# Designing a minibinder against a hookworm cystatin

The target is the cystatin domain-containing protein of Necator americanus.

Target sequence: MPGVLAYEEEPDPDYMDIAWRAVDAVNENVDDGDNLMVPIEIRRGKTYEIRGSTSFVLHALYGESGCKKGDANTINAANCPLVEDGQRALYEVDLRVRERDNSERFKVKKIRDVIPGETI

Starting binder: VETEAERLAREDQDFDDFWDYRKDKAQKAYLKYLKAKGGSAAEWLAEEADQEKQSELQHQFIYSVLASTADDEEYEKFLAEKRQ

The predicted pose of the binder on its target:
């Protein structure tokens, strides 16, 4: 689009990418099952910018996939299809990125379980 | 004598502690807000089955505290109190 340099609304962060990077942290909170929980949908995302740091807080639906914990396969949507009647849960993912060195710190909290097929 | 690496690690920890302090402060403000609306915690949870909406309200309080008031004065006061 020509002529859009005057001002730009900031593009939304790629919250789905953040949710995929949080997969290890999410799965540390899952007690049973060998199957990896992977993100399905971003329900909400918000970015907080404060001095020296940025916090990305998202609510994301995670679901049981065909990938096993510890498998060597690349963890992504193409390799990890969802299990039809598998576990579903809504998680809060808080990623903080420090401006000085781009170090990242994930904090994850389960909001609730979701029944497979439930409208949310 | 503190090395550069030790200084950076201390500053990282101080910043992490400040973030935790600010988040805790915002959560407490949110709890005060809920108490001001009335009802017990059980009634509130039963009335609001949408836990996602409740979390959204909590983040509004966090946003108002973290984004609008993170200034050098508060940070320096925090560090001063953290020292003995």
């Amino acid at each position: 689009m020509p002529g859009v340099l005057a001002y730009e609304e900031e593009p939304d962060p790629d919250y789905m990418d953040i949710a995929w990077r949080a997969v290890d942290a999410v799965n540390e909170n899952v007690d049973d099952g060998d199957n990896l929980m992977v993100p399905i949908e971003i329900r909400r995302g918000k970015t907080y910018e404060i001095r020296g740091s940025t916090s990305f807080v998202l609510h994301a639906l995670y679901g049981e996939s065909g990938c096993k914990k510890g498998d060597a396969n690349t963890i992504n949507a193409a390799n990890c299809p969802l299990v039809e009647d598998g576990q579903r849960a809504l998680y809060e993912v808080d990623l903080r990125v420090r401006e000085r060195d781009n170090s990242e710190r994930f904090k994850v909290k389960k909001i609730r379980d979701v029944i497979p097929g439930e409208t949310i | 004598v503190e090395t550069e690496a030790e200084r950076l690690a201390r500053e990282d920890q101080d910043f992490d502690d400040f973030w935790d302090y600010r988040k805790d402060k915002a959560q407490k403000a949110y709890l005060k807000y809920l108490k001001a609306k009335g009802g017990s915690a059980a009634e509130w949870l039963a009335e609001e089955a949408d836990q996602e909406k409740q979390s959204e309200l909590q983040h509004q309080f966090i946003y108002s505290v973290l984004a609008s008031t993170a200034d050098d004065e508060e940070y320096e006061k925090f560090l001063a109190e953290k020292r003995q």

Every structure and every effect on binding described here comes from computation, not from measurement.

## The binder's helices

Q: In step 1, do the binder swaps L8F, E52T and L66K reduce predicted affinity? The starting binder has no reliable placement on the target, so its contacts are unknown.

A: No, predicted affinity stays about the same, and the placement is still uncertain. The start remains the parent sequence, the best design so far, on which each step builds.

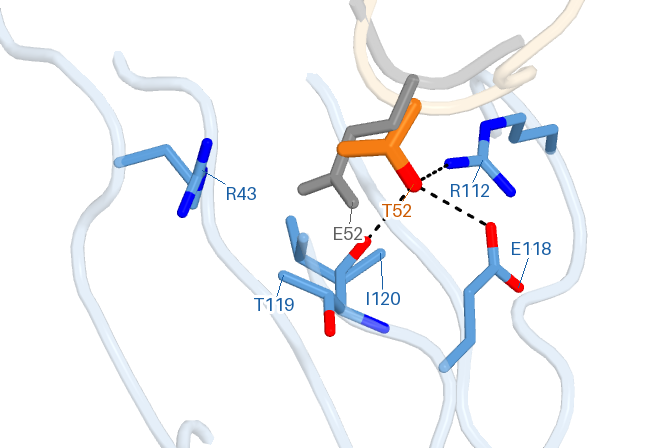
Binder swap E52T is shown with target R43, R112 and E118, with the old side chain gray, the new one orange and target residues blue. Only one of the repeated predictions is pictured each time, with dashes for its possible hydrogen bonds; the text follows the consensus of the predictions, so the two can differ.

Q: May I ask whether step 2, D72N in helix 3, is bad news for binding? Binder D72 has no known partner.

A: No, the prediction is neither good nor bad. Removing this charge leaves the pose unsettled, and the swap is dropped.

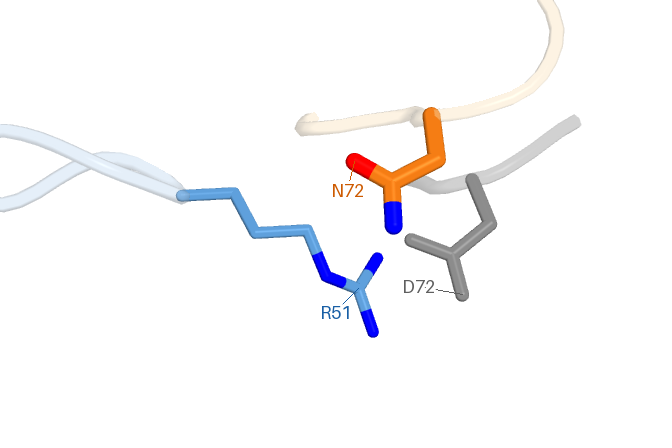
Binder swap D72N is shown with target R51.

Q: Before I order step 3, D20Y in helix 1 of the same unplaced binder, does it hurt binding?

A: No, it is predicted to be essentially neutral. The tyrosine has no dependable contacts, and the parent sequence stands.

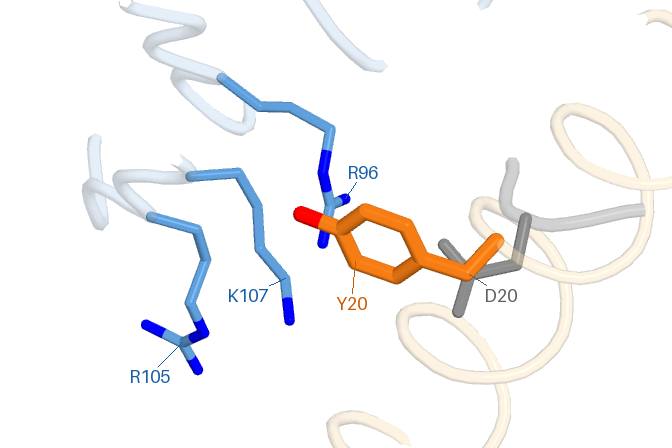
Binder swap D20Y appears with target R96, R105 and K107.

Q: Would step 4, with F15N, D16Q and E52Q at sites whose contacts are unknown, disrupt binding?

A: Yes, modelled binding is disrupted, so the swaps are discarded. There is no trustworthy pose to explain why.

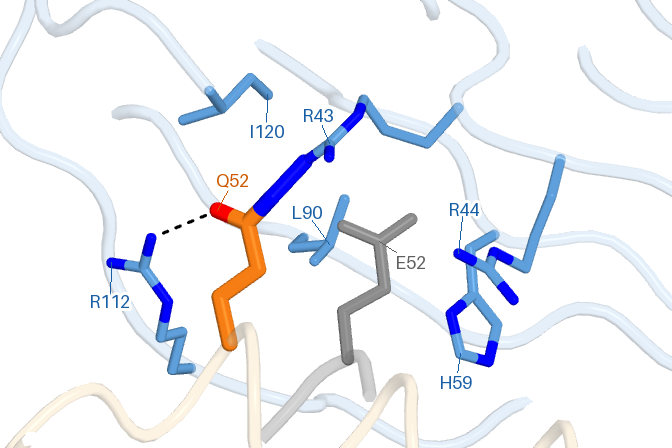
Binder swap E52Q appears with target R43, R44 and L90.

Q: Does step 5, with E11D, E52R and A67Q, weaken the interaction? Again, the old residues have no assigned partners.

A: No, the computed interaction is essentially unaffected. The pose stays uncertain and the parent sequence is retained.

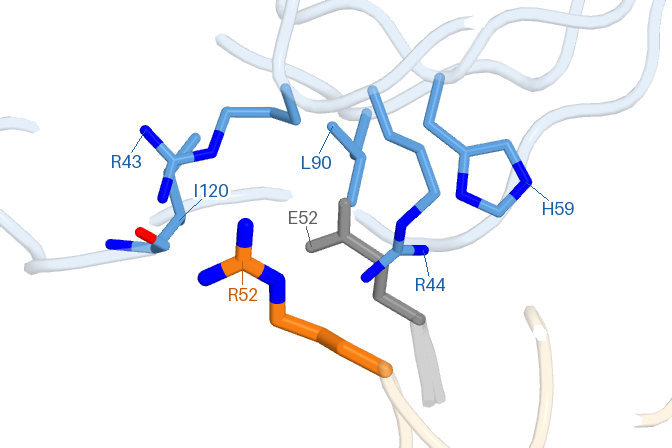
Binder swap E52R is drawn with target R43, R44 and H59.

Q: In step 6, do D16Q, E52P and D72H, one in each helix of the unplaced binder, reduce affinity?

A: Yes, predicted affinity falls, and none is kept. Proline may disturb helix 2, but its effect is not isolated.

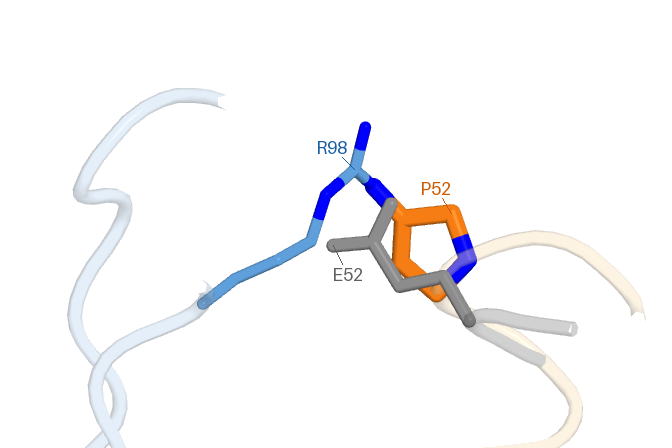
Binder swap E52P is shown in an overlay with target R98.

Q: Is step 7, with E11W, D20W and E56T at sites without known partners, bad news for binding?

A: Yes, the prediction is bad news, and the swaps are set aside. The placement is too uncertain to suggest a cause.

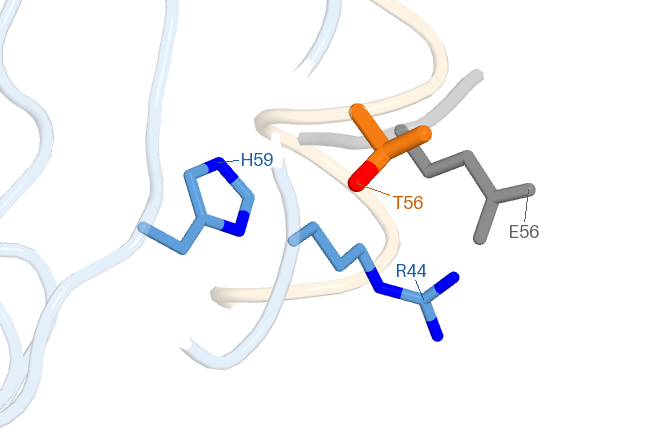
Binder swap E56T is drawn with target R44 and H59.

Q: Before step 8 goes on the order sheet, do W19Q, D20Y and L66D hurt binding? The old contacts are again unknown.

A: No, the predicted effect is about neutral. No clear pose emerges, and the start is still the parent sequence.

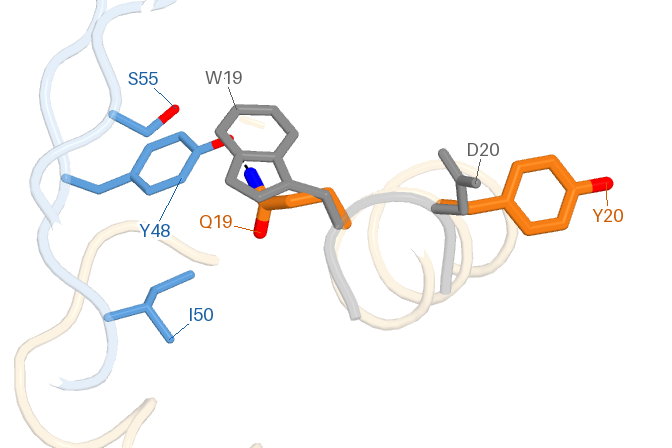
Binder swaps W19Q and D20Y are shown in an overlay with target Y48, I50 and S55.

## Helix 2 and the loop beyond it

Q: Would step 9, with E48N in helix 1 and Q58R and Q60E in helix 2, disrupt binding? None of the old residues has an established contact.

A: No, it enhances predicted binding and becomes the parent sequence, now with a credible pose. Binder R58 forms a salt bridge with target E92, though it lies near the like-charged target K109. Binder E60 pairs with target R44 and K46, and both packs against and hydrogen-bonds to target Y48. Binder N48 makes no lasting contact. The complementary charges probably help position helix 2, although no swap is tested alone.

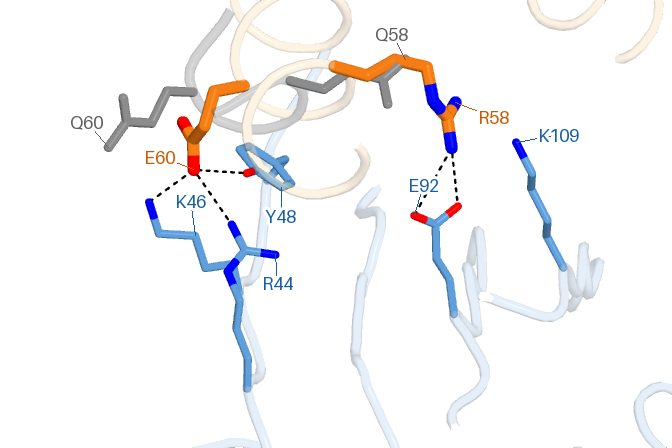
Binder swaps Q60E and Q58R appear with target R44, K46, Y48, E92 and K109.

Q: Does step 10, with D16E, R58I and E60F, weaken the interaction? Binder D16 pairs with target R96 and R98, while binder R58 and E60 make the bridges just described.

A: Yes, the modelled interaction weakens greatly, and the swaps are rejected. The binder no longer has a definite placement. Replacing two paired charges with hydrophobic groups is a likely cause, though the longer acid at position 16 may contribute.

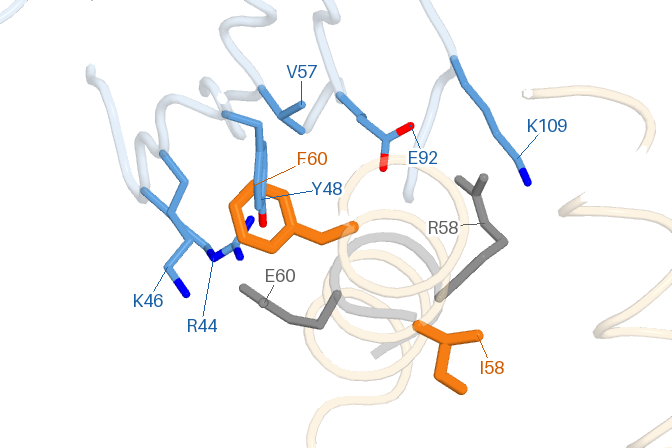
Binder swaps E60F and R58I are shown in an overlay with target R44, K46, Y48 and E92.

Q: In step 11, does D71T reduce affinity? Binder D71 sits in a loop and only grazes target R51.

A: No, it raises predicted affinity greatly and joins the parent sequence. Binder T71 also only brushes target R51, so its own contact does not explain the gain. Elsewhere, binder W19 trades packing against target I50 for a hydrogen bond to target S53, while binder E52 and Y75 settle against target R43 and R51, respectively. The loop may act indirectly, by adjusting how the helices sit.

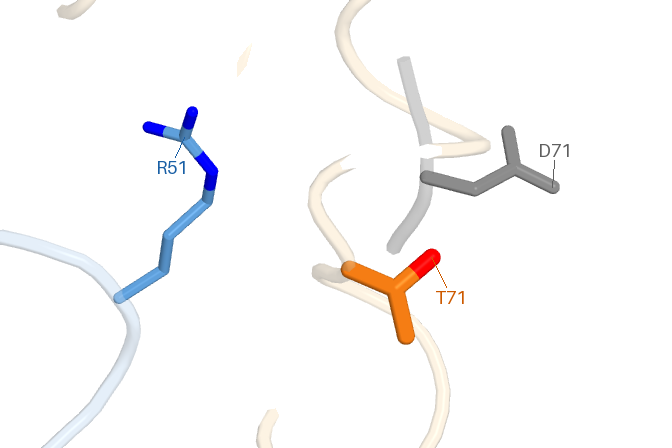
Binder swap D71T is drawn with target R51.

## Aromatic side chains over the target's strands

Q: May I ask whether step 12, with D20E, K23Y and H59T, is bad news for binding? Binder D20 pairs with target R105, and binder K23 with target D94. Binder H59 rests against target V57 and E92, hydrogen-bonding to the latter.

A: No, the prediction is good news, and all three carry forward. Binder E20 reaches both target R105 and K107. Binder Y23 gives up the salt bridge and lies against target K107. Binder T59 keeps the hydrogen bond and packs against target Y48 and V57. Among other shifts, binder Q51 meets target R112, and binder W19 loses its bond to target S53. The longer acid and new packing plausibly outweigh the losses, but the credit cannot be divided.

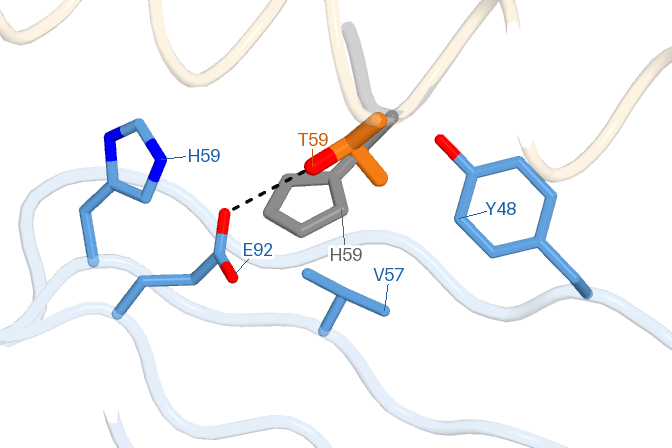
Binder swap H59T appears with target Y48, V57, H59 and E92.

Q: Before I order step 13, does Y63F hurt binding? Binder Y63, in helix 2, nestles against target Y48, I50, S55 and V57, and hydrogen-bonds to target S55 and D94.

A: Yes, predicted binding suffers badly, so tyrosine stays. The binder adopts a different pose, with its F63 against target R44, G45, K46, V57 and H59. Only a hydroxyl is removed, which suggests that its hydrogen bonds hold the ring in place.

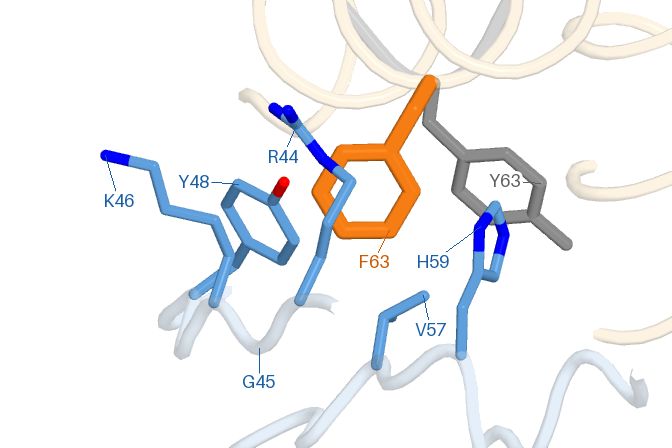
Binder swap Y63F is shown in an overlay with target R44, K46, Y48 and V57.

Q: Would step 14, with R10K, W19Y and Q84N, disrupt binding? Binder W19, in helix 1, lies against target R96 and R105, while the other two have no persistent contact.

A: No, modelled binding looks undisturbed, and the parent sequence is unchanged. Binder Y19 still packs against target R96 and gains a hydrogen bond to target S55, perhaps offsetting the lost contact with target R105. Binder K10 and N84 remain unengaged.

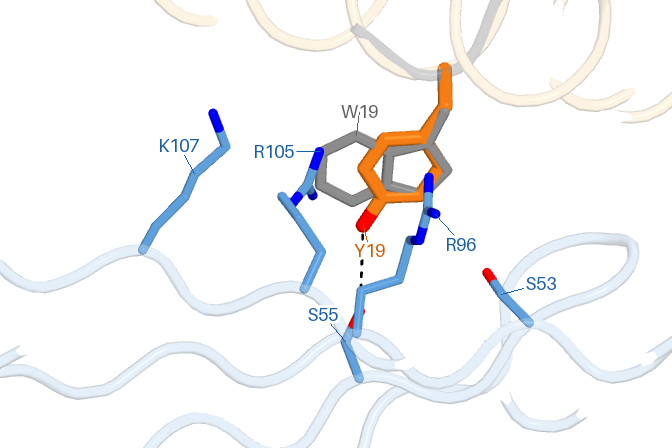
Binder swap W19Y is drawn with target S55, R96 and R105.

Q: Does step 15, with L8Q, W19Y and W44Y, weaken the interaction? Binder L8 skims target R100, binder W19 rests on the same two arginines, and binder W44 has no regular partner.

A: No, the computed interaction is essentially unaffected, and the swaps are not adopted. Binder Q8 packs against target R100, and binder Y44 stays unengaged. Binder Y19 touches both arginines and hydrogen-bonds to target S55. Either ring seems to suit position 19, as aromatic faces often pack well with arginine.

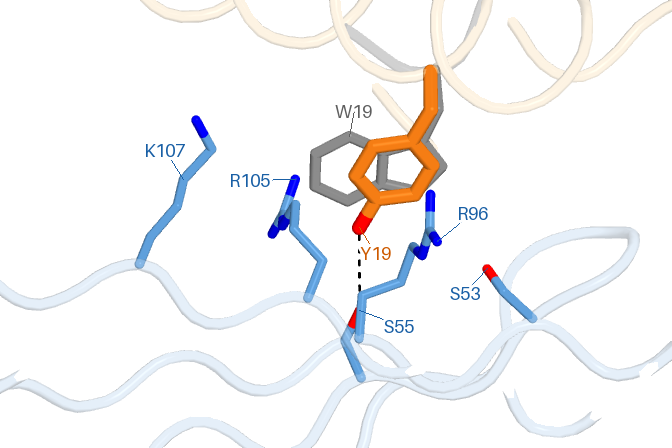
Binder swap W19Y appears with target S53, S55, R96 and R105.

## Acidic and polar positions along the helices

Q: In step 16, do E52K, E56D and T59D in helix 2 reduce affinity? Binder E52 pairs with target R43 and touches target L90, and binder E56 pairs with target R44. Binder T59 contacts target Y48, V57 and E92.

A: Yes, predicted affinity drops sharply, and the parent sequence stands. In a different pose, binder K52 meets target E118 and the backbone of target T119. Binder D56 and D59 both bridge to target R43 and R112, with the former close to the like-charged target E118. The original pose probably becomes unfavorable with lysine facing target R43 and aspartate facing target E92.

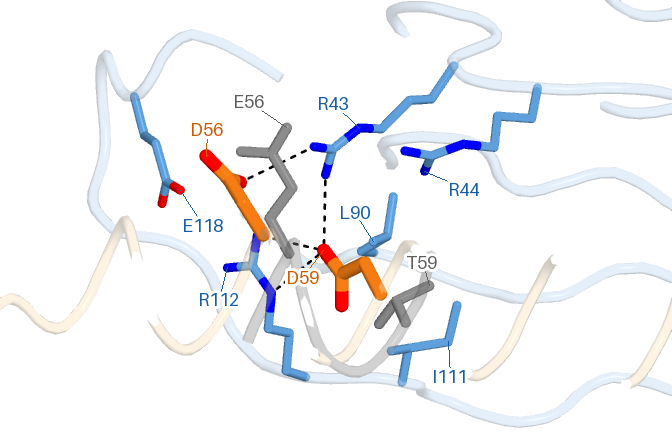
Binder swaps T59D and E56D are shown in an overlay with target R43, R44, R112 and E118.

Q: Is step 17, with D16L, E52R and D72K, bad news for binding? Binder D16 bridges to target R96 and R98, binder E52 to target R43, and binder D72 to target R51.

A: Yes, the prediction is very bad news, and nothing is kept. Binder L16 lies against target R105, and binder K72 hardly reaches target R51. Binder R52 touches target I120 and bonds to the backbone of target R43, but sits near that arginine's positive charge. Binder D12 also loses its packing and backbone hydrogen bond with target R98. The lost salt bridges likely explain the decline together. E52R is tolerated in step 5, but that parent sequence has no settled pose to lose.

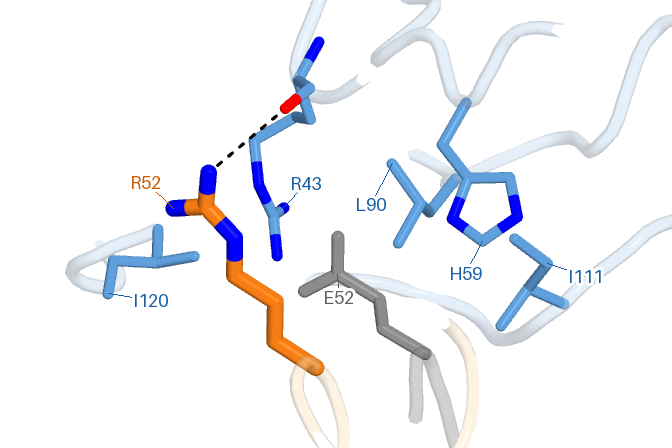
Binder swap E52R is drawn with target R43, L90 and I120.

Q: Before step 18 goes on the order sheet, do W19E, Y23E and S55Y hurt binding? Binder W19 and Y23 cover target R96, R105 and K107. Binder S55 hydrogen-bonds to target H59 and E92 and touches target I111.

A: Yes, predicted binding suffers severely, and the swaps are dropped. The pose shifts. Binder E19 bridges to target R96 and R105, and binder E23 to target K107, but both approach the negative target D94. Binder Y55 packs against target H59, L90 and I111, keeping the hydrogen bond to the histidine but losing that to target E92. Repulsion, lost ring packing and extra bulk at position 55 may together outweigh the new bridges.

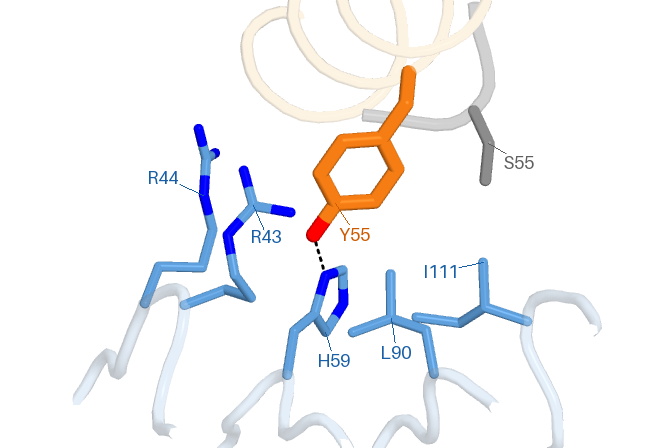
Binder swap S55Y is shown in an overlay with target H59, L90 and I111.

## The whole interface

The best design carries D20E, K23Y, E48N, Q58R, H59T, Q60E and D71T. It has a confidently modelled interface and far better predicted binding than the start.

Best design: VETEAERLAREDQDFDDFWEYRYDKAQKAYLKYLKAKGGSAAEWLAENADQEKQSELRTEFIYSVLASTATDEEYEKFLAEKRQ

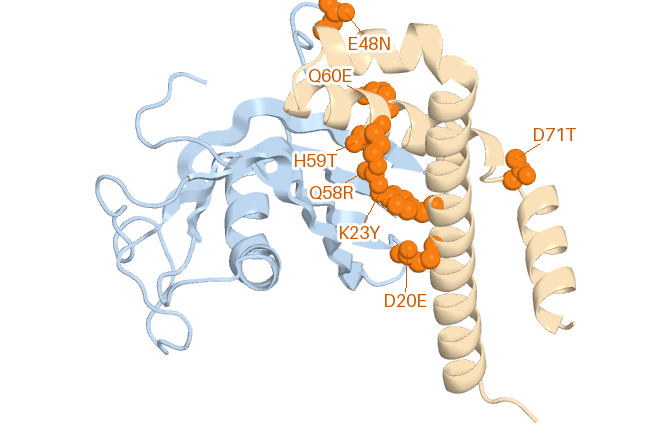
The final complex is shown with the target pale blue, the binder pale orange and side chains that differ from the start as orange spheres.

The predictions favor acidic side chains facing this target's many arginines and lysines. On helix 1, binder D12, D16 and E20 meet target R96, R98, R100, R105 and K107. On helix 2, binder E52, E56 and E60 meet target R43, R44 and K46. Binder D72 pairs with target R51, while binder R58 supplies a positive partner for target E92.

Between these charges, the clearest single preference is tyrosine at binder position 63, with its hydroxyl reaching target S55 and D94. Threonine at loop position 71 is also favored over aspartate on its own, despite little direct contact. Grouped swaps point to aromatic rings at binder positions 19 and 23, and to small, neutral hydroxyl side chains at 55 and 59. Binder F15 adds packing against target G52, S53 and R98.

The predictions argue against replacing paired acids with hydrophobic or positive residues, putting new acids beside target E92 or D94, and removing the hydroxyl of binder Y63.